Student: How can a nanobody grip a site where hydrophobic strand side chains lie among charged groups and exposed backbone? The target is an ArnR1-like winged helix-turn-helix domain-containing protein from Aeropyrum.

Target sequence: MEGLIYAVLKAIGENGVLTPGDAVRLVSAPRYRVLAAFQVLEELGLAETIYSRGSHKVFALTSLGRKVLLAVENGLTIRGLLEEGVERASPTLSEASSADQVISSGT

Starting nanobody: QVQLQESGGGLVQPGGSLRLSCAASGSDDIIVLMGWYRQAPGKQRELVAAIAIDGRIVYADSVKGRFTISRDNAKNTVYLQMNSLKPEDTAVYYCTAIAEDDFTRYWGQGTQVTVSS

Here is the predicted structure of the unmutated complex.
């Protein structure tokens, strides 16, 4: 799972604009898994459909998608980026955890 | 088979402008997307800009505000107006097209753009 989302993100970034058929050949995964990865990337705002006709689509990265790909290529992880975003959105949680005591509320 | 012919490359000083053109021929197929990629020596090929038949446009972040893509659907021709050119824009620029039949992708032979004093 984690590898397919990244592999598809990278394939779009390296090829600029990509069809699902192109992606299937590049990442060697079943079409339905590749389409699911595109849908996840679209819902996260990392990719967008720039043209479609029937079942045929052309995808490109959004500005955010290119930034995320660059960050991951420079050694960050998607998980790390998400965790940082949550901490910035919840200053109280960040302040509480600064004492080395993460509030592990058991949920 | 779609054939793509680029033109308009050359040598230009920093801050200058060039206009690239690419005409698609050799098939009655509808060309649903046309665009430009570039590849500098030692670097991976990267998208510069693409434009779909319905007018939807994508630009690389590095060229937004300096480059403008357009297309003439009647002539199956795509244009790239490149303004405020920088040495970092030096590359071989490749035209690309996606045909409606099976969304097959085609590439041109490339045209050299060199930005240097």
């Amino acid at each position: 799972m984690e590898g397919l989302i990244y592999a598809v993100l990278k394939a779009i970034g390296e090829n600029g604009v990509l069809t699902p058929g192109d992606a299937v050949r590049l990442v060697s995964a079943p079409r339905y898994r590749v389409l699911a990865a595109f849908q996840v990337l679209e819902e996260l705002g990392l990719a967008e459909t720039i043209y479609s006709r029937g079942s045929h689509k052309v995808f490109a990265l959004t500005s955010l998608g290119r930034k995320v790909l660059l960050a991951v290529e420079n050694g960050l992880t998607i998980r790390g980026l998400l965790e940082e975003g949550v901490e910035r959105a919840s200053p109280t949680l960040s302040e509480a955890s600064s004492a080395d005591q993460v509030i592990s509320s058991g949920t | 088979q779609v054939q793509l012919q680029e033109s308009g490359g050359g040598l230009v000083q920093p801050g200058g402008s060039l206009r690239l053109s690419c005409a698609a021929s050799g098939s009655d197929d509808i060309i649903v997307l046309m665009g430009w990629y570039r590849q500098a020596p030692g670097k991976q090929r990267e998208l510069v800009a693409a434009i779909a038949i319905d007018g939807r446009i994508v630009y690389a972040d590095s060229v937004k505000g300096r480059f403008t893509i357009s297309r003439d659907n009647a002539k199956n021709t795509v244009y790239l107006q490149m303004n405020s050119l920088k040495p970092e824009d030096t590359a071989v620029y490749y035209c690309t097209a996606i045909a409606e039949d099976d969304f097959t992708r085609y590439w041109g032979q490339g045209t050299q753009v060199t930005v240097s004093s």

Tutor: It has to cover the greasy patches while giving buried polar groups partners. Every structure and outcome here comes from prediction, with no binding measured. Numbering runs sequentially along each chain, without an antibody scheme.

Student: In CDR2, A50 grazes target V17. What does A50W do?

Tutor: That design is expected to be a weaker binder, and it has no reliable pose. Tryptophan probably needs more room than this spot offers.

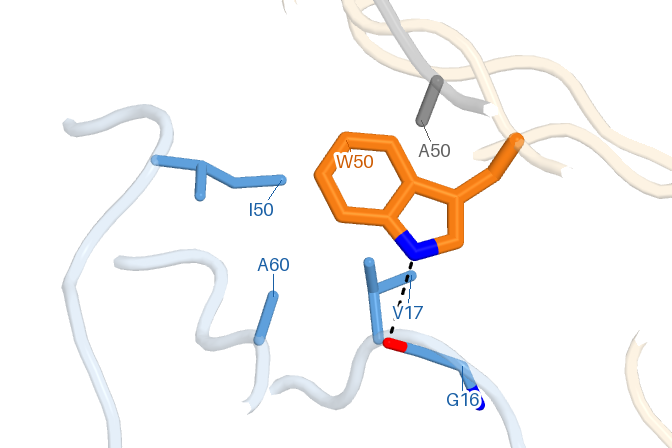
A50W near target G16, V17, I50 and A60, with the old side chain gray, the new one orange and target residues blue. Here and below, any dashes link polar atoms that lie close in one sampled model; a bond that most other predictions lack is treated as absent in the text.

Student: And Y59W, where the CDR2 tyrosine has no steady target contact?

Tutor: It is predicted to be harmless, with no gain. The tryptophan only brushes target R66, and binder K64 no longer sits near that like charge. The starting sequence remains the working design.

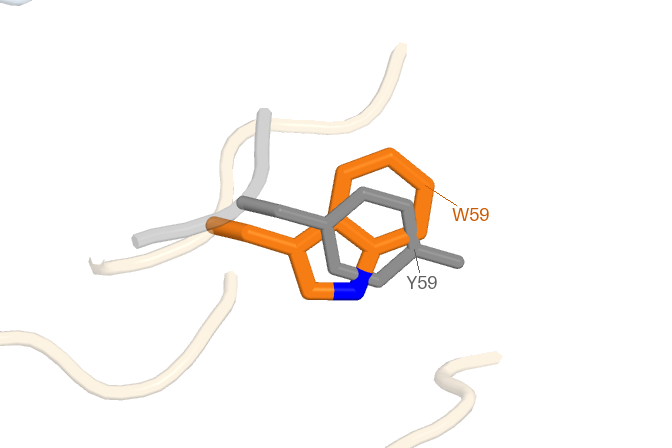
Y59W, with no target residue close enough to draw.

Student: What about V58W with R105D? Binder V58 rests on target I50 and A60, while R105 in CDR3 hydrogen-bonds to target V17's backbone and pairs with D22.

Tutor: Expect a much weaker binder, with no dependable pose. Tryptophan may crowd the strands, and aspartate may repel target D22, but the effects cannot be separated.

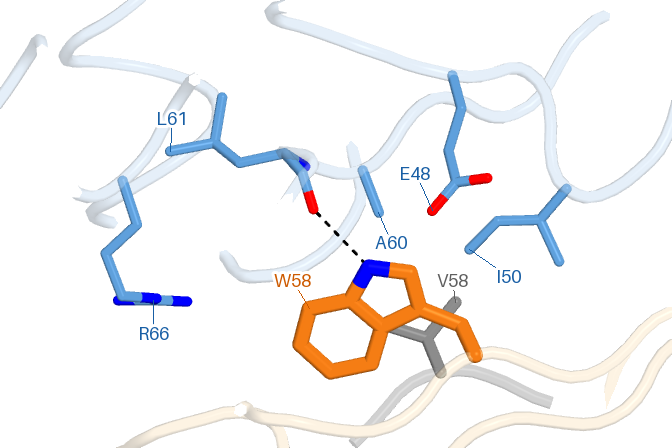
V58W among target E48, I50, A60, L61 and R66.

Student: Take I53V with V58I. Binder I53 lies against target Y51, and binder V58 against target I50 and A60.

Tutor: The pair is predicted to be neutral. Valine still meets target Y51, and isoleucine keeps target I50 but loses A60. Similar hydrophobic shapes seem tolerated.

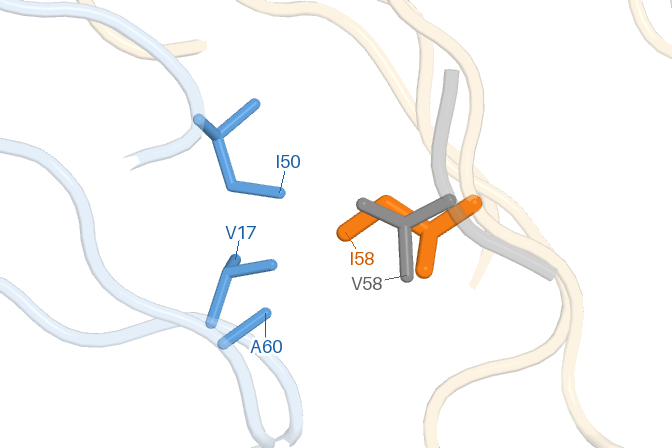
V58I beside target V17, I50 and A60.

Student: R56P comes with F103R. Binder R56 pairs with target E48, bonds to T49's backbone and leans on I50. Binder F103 nestles among target T19, Y51, H56, K57 and V58.

Tutor: This is predicted to be very harmful, and no trustworthy pose emerges. Proline cannot supply arginine's polar bonds, and a charge replaces a well-enclosed ring. Either could be responsible.

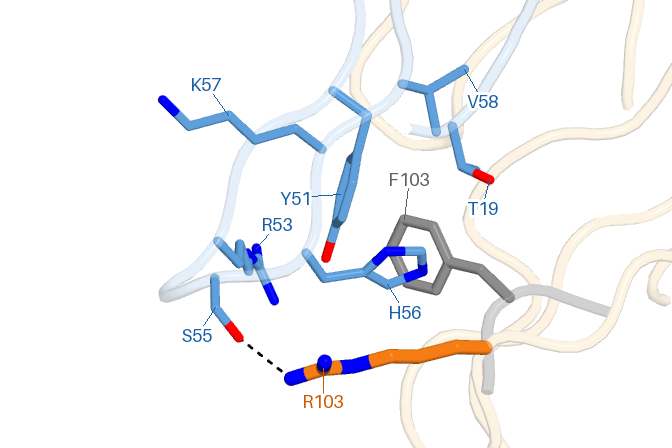
F103R among target T19, Y51, R53, S55, H56, K57 and V58.

Student: How about L33F and D102S? L33 in CDR1 sits on target I50, and D102 in CDR3 skims target H56.

Tutor: The design is expected to be a weaker binder. Phenylalanine reaches target V17, I50 and V58, while serine makes no steady contact. The wider packing doesn't explain the decline, and neither change is isolated.

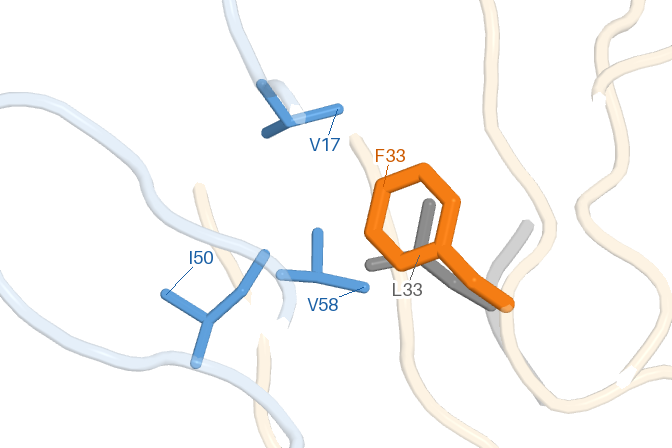
L33F against target V17, I50 and V58.

Student: What if R105Q alone replaces the arginine that holds target D22 and the V17 backbone?

Tutor: It is predicted to be harmless. Glutamine merely grazes target V17, so those polar bonds appear dispensable. The working design stays as it is.

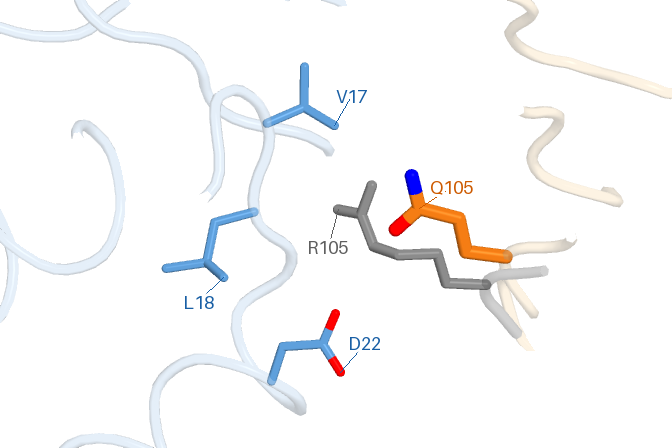
R105Q near target V17, L18 and D22.

Student: And I53L, at the isoleucine touching target Y51?

Tutor: The design is expected to be neither a stronger nor a weaker binder. Leucine keeps that contact, though binder R56 loses its bond to target T49's backbone. The tyrosine seems to accept various branched hydrophobic partners.

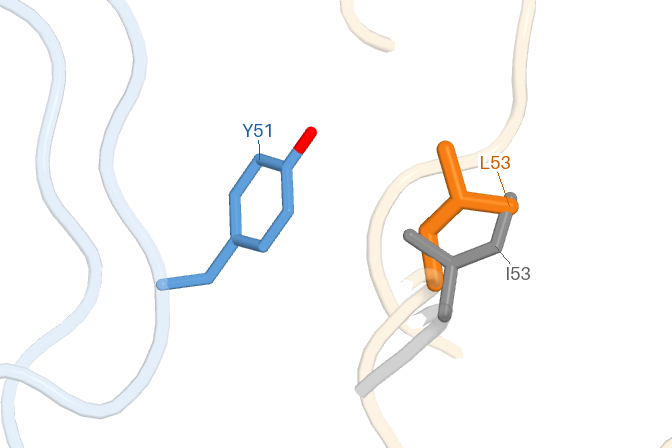
I53L against target Y51.

Student: Now L33Y, D54F, Y59W and R105V together. L33 touches target I50, D54 touches target Y51, Y59 has no steady partner, and R105 holds target V17 and D22.

Tutor: A far weaker binder is expected, without a credible pose. Y59W was tolerated alone, as was losing the arginine's bonds, so the new rings at 33 and 54 are the likelier suspects.

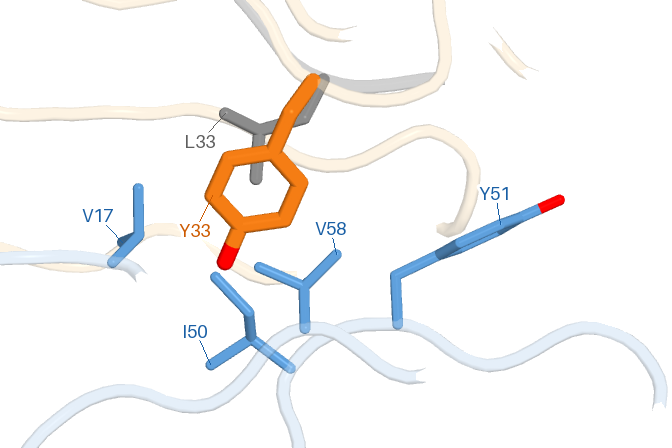
L33Y, laid onto the earlier design's pose, near target V17, I50, Y51 and V58.

Student: What does L33R alone do to the leucine on target I50?

Tutor: It is predicted to be severely harmful, leaving the pose uncertain. A long, charged side chain probably fits badly among target V17, I50 and V58, which offer no countercharge.

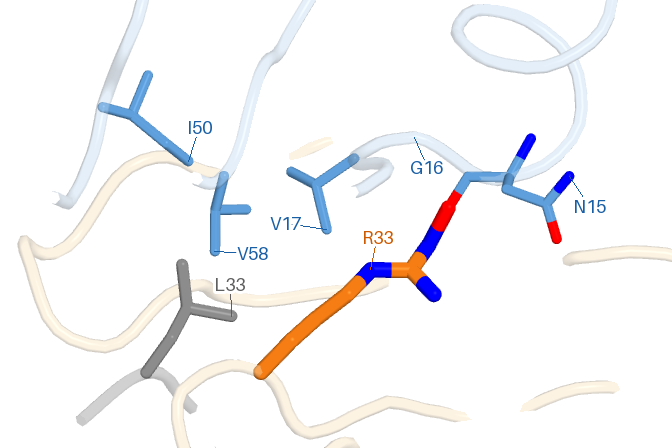
L33R near target N15, G16, V17, I50 and V58.

Student: Consider D54L with R56H. The aspartate rests on target Y51, and the arginine engages target E48, T49 and I50.

Tutor: Together they are predicted to be very harmful, with no settled pose. Histidine is shorter and mostly uncharged, so it may fail to hold target E48, though the leucine could also contribute.

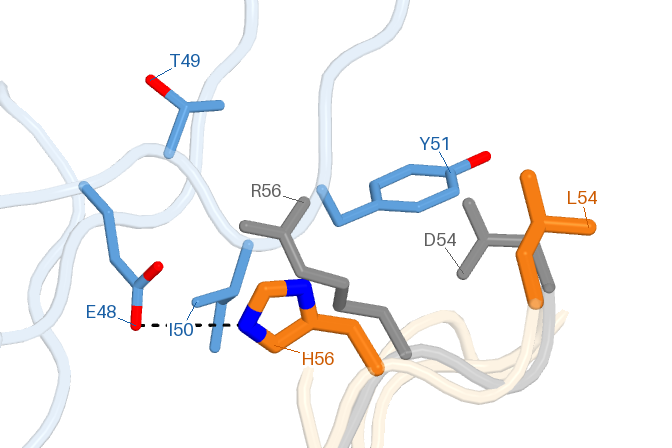
R56H and D54L beside target E48, T49, I50 and Y51.

Student: And A52S with I57A, both in CDR2? A52 touches target Y51, while I57 has no steady contact.

Tutor: This is expected to be a stronger binder and becomes the working design. Serine hydrogen-bonds to target I50's backbone, plausibly satisfying an exposed strand edge, although the change is not isolated. A57 has no steady partner, and binder I98 and E100 pack less against target V58 and R53, respectively.

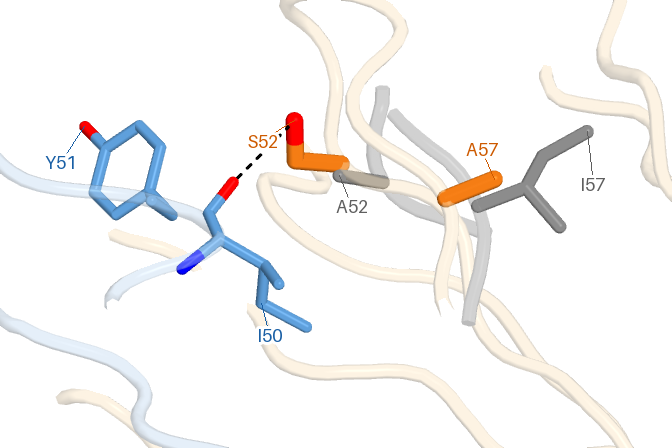
A52S and I57A, with target I50 and Y51.

Student: From there, what of A50Q, S52N, E100V and R105K? A50 grazes target V17, S52 bonds to target I50, E100 bonds to target Y51 and R53, and R105 holds target V17 and D22.

Tutor: The set is predicted to be highly harmful, and no pose is convincing. Larger side chains at 50 and 52 may crowd the interface, and valine cannot make glutamate's bonds. Their shares are unknown.

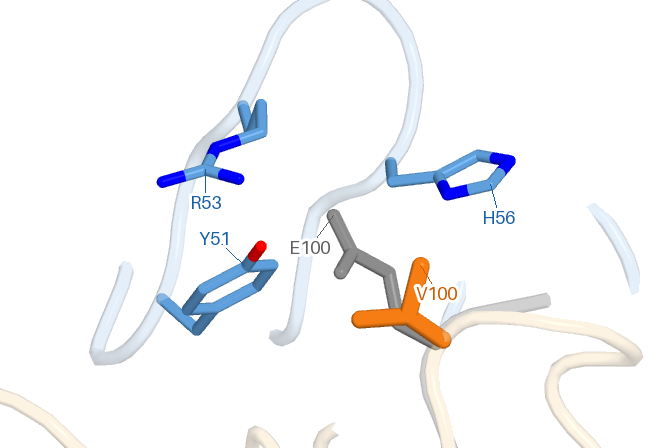
E100V, laid onto the earlier design's pose, near target Y51, R53 and H56.

Student: Then R56S with I98D? R56 still engages target E48, T49 and I50, and I98 in CDR3 lightly touches target T19 and V58.

Tutor: The design is expected to be a much weaker binder, again lacking a reliable pose. Serine probably cannot reach target E48, and aspartate brings charge to a largely nonpolar spot.

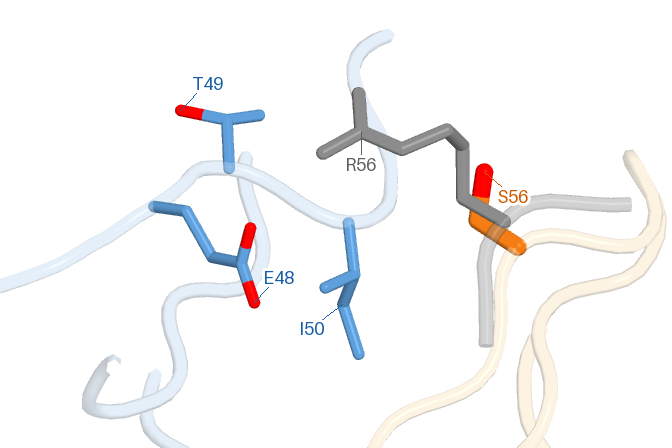
R56S near target E48, T49 and I50.

Student: What about R56F by itself, replacing the arginine across target E48, T49 and I50?

Tutor: That single change is predicted to be very harmful, with the pose in doubt. A ring offers bulk but no salt bridge or side-chain hydrogen bond, which suggests that arginine's polar tip matters.

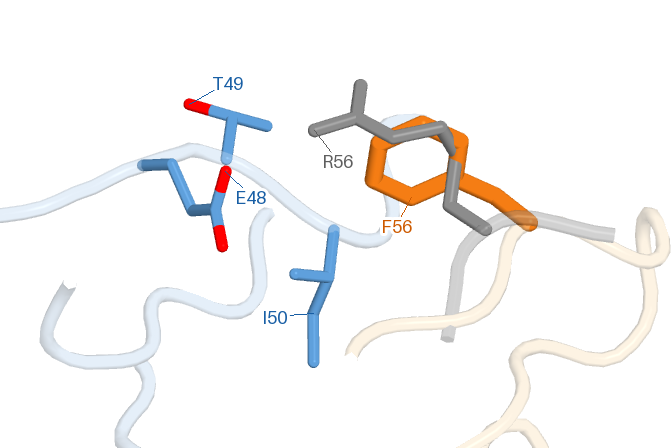
R56F near target E48, T49 and I50.

Student: In CDR3, A99 has no steady target contact. How does A99P fare?

Tutor: It is predicted to be helpful and joins the working design. Proline makes no steady contact either, but target R53 trades its salt bridge with binder E100 for one with D54. Proline may stiffen the loop in a useful shape.

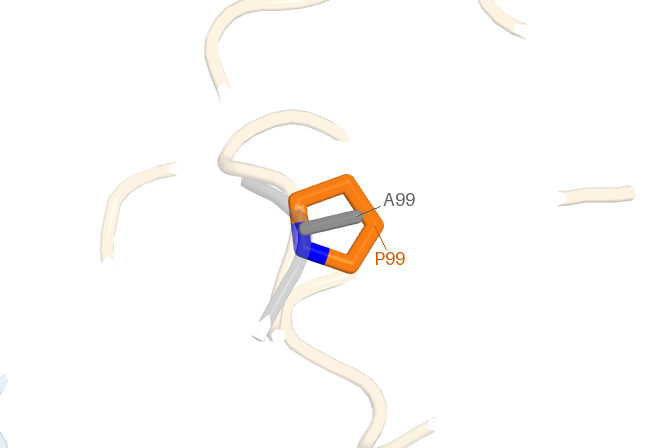
A99P, with no target residue close enough to draw.

Student: What about D29S, D101E, T104Q and R105Q? Of the old residues, only R105 has steady contacts, with target V17 and D22.

Tutor: A stronger binder is expected, and these changes are kept. Q104 brushes target R25, Q105 brushes target V17, and S29 and E101 have no steady partners. Binder L33 and L47 now pack against target V17, and binder Y37 against target G16, while binder D61 loses packing with target R66. Closer seating on the target loop may explain the gain. R105Q was neutral earlier, and no single change earns the credit.

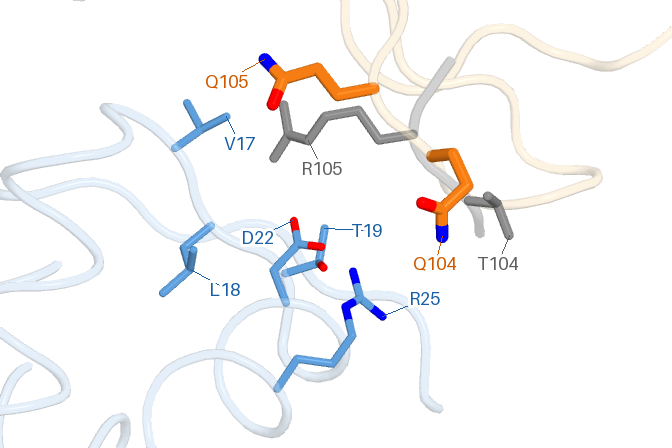
R105Q and T104Q near target V17, L18, T19, D22 and R25.

Student: Which design is best overall?

Tutor: This last one, combining D29S, A52S, I57A, A99P, D101E, T104Q and R105Q. It is expected to be a much stronger binder than the start, and its interface is predicted with confidence.

Final nanobody: QVQLQESGGGLVQPGGSLRLSCAASGSDSIIVLMGWYRQAPGKQRELVAAISIDGRAVYADSVKGRFTISRDNAKNTVYLQMNSLKPEDTAVYYCTAIPEEDFQQYWGQGTQVTVSS

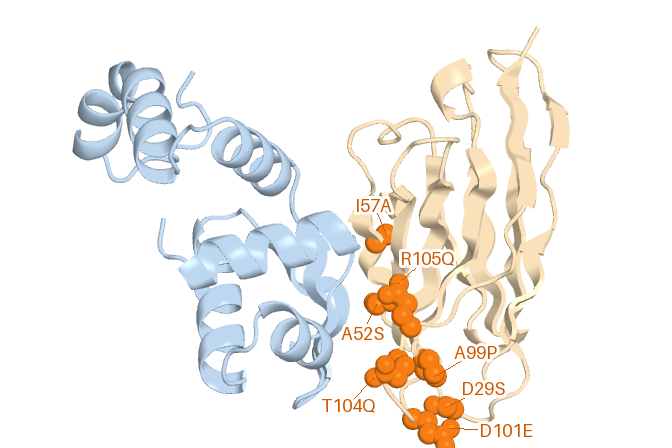
The final complex, with the target pale blue, the binder pale orange and side chains that differ from the start as orange spheres.

Student: So what does this target want from a binder?

Tutor: The predictions favor a hydrophobic center with well-placed polar bonds. Binder L33 and V58 cover target I50, V32 and an aliphatic residue at 53 meet target Y51, and F103 puts a ring between target T19 and the Y51 to V58 stretch. Binder R56 supplies reach and positive charge for target E48, while S52 offers a small hydroxyl to target I50's backbone. Around them, framework Y37 and L47 hold the target's N15 to V17 segment, and binder D54 and D61 pair with target R53 and R66.

The predictions also favor proline at 99 and tolerate glutamine at 105. They argue against bulk at 50, arginine at 33 and replacing R56. Rings at 33, tryptophan at 58 and loss of F103 look risky too, though these appear only alongside other changes.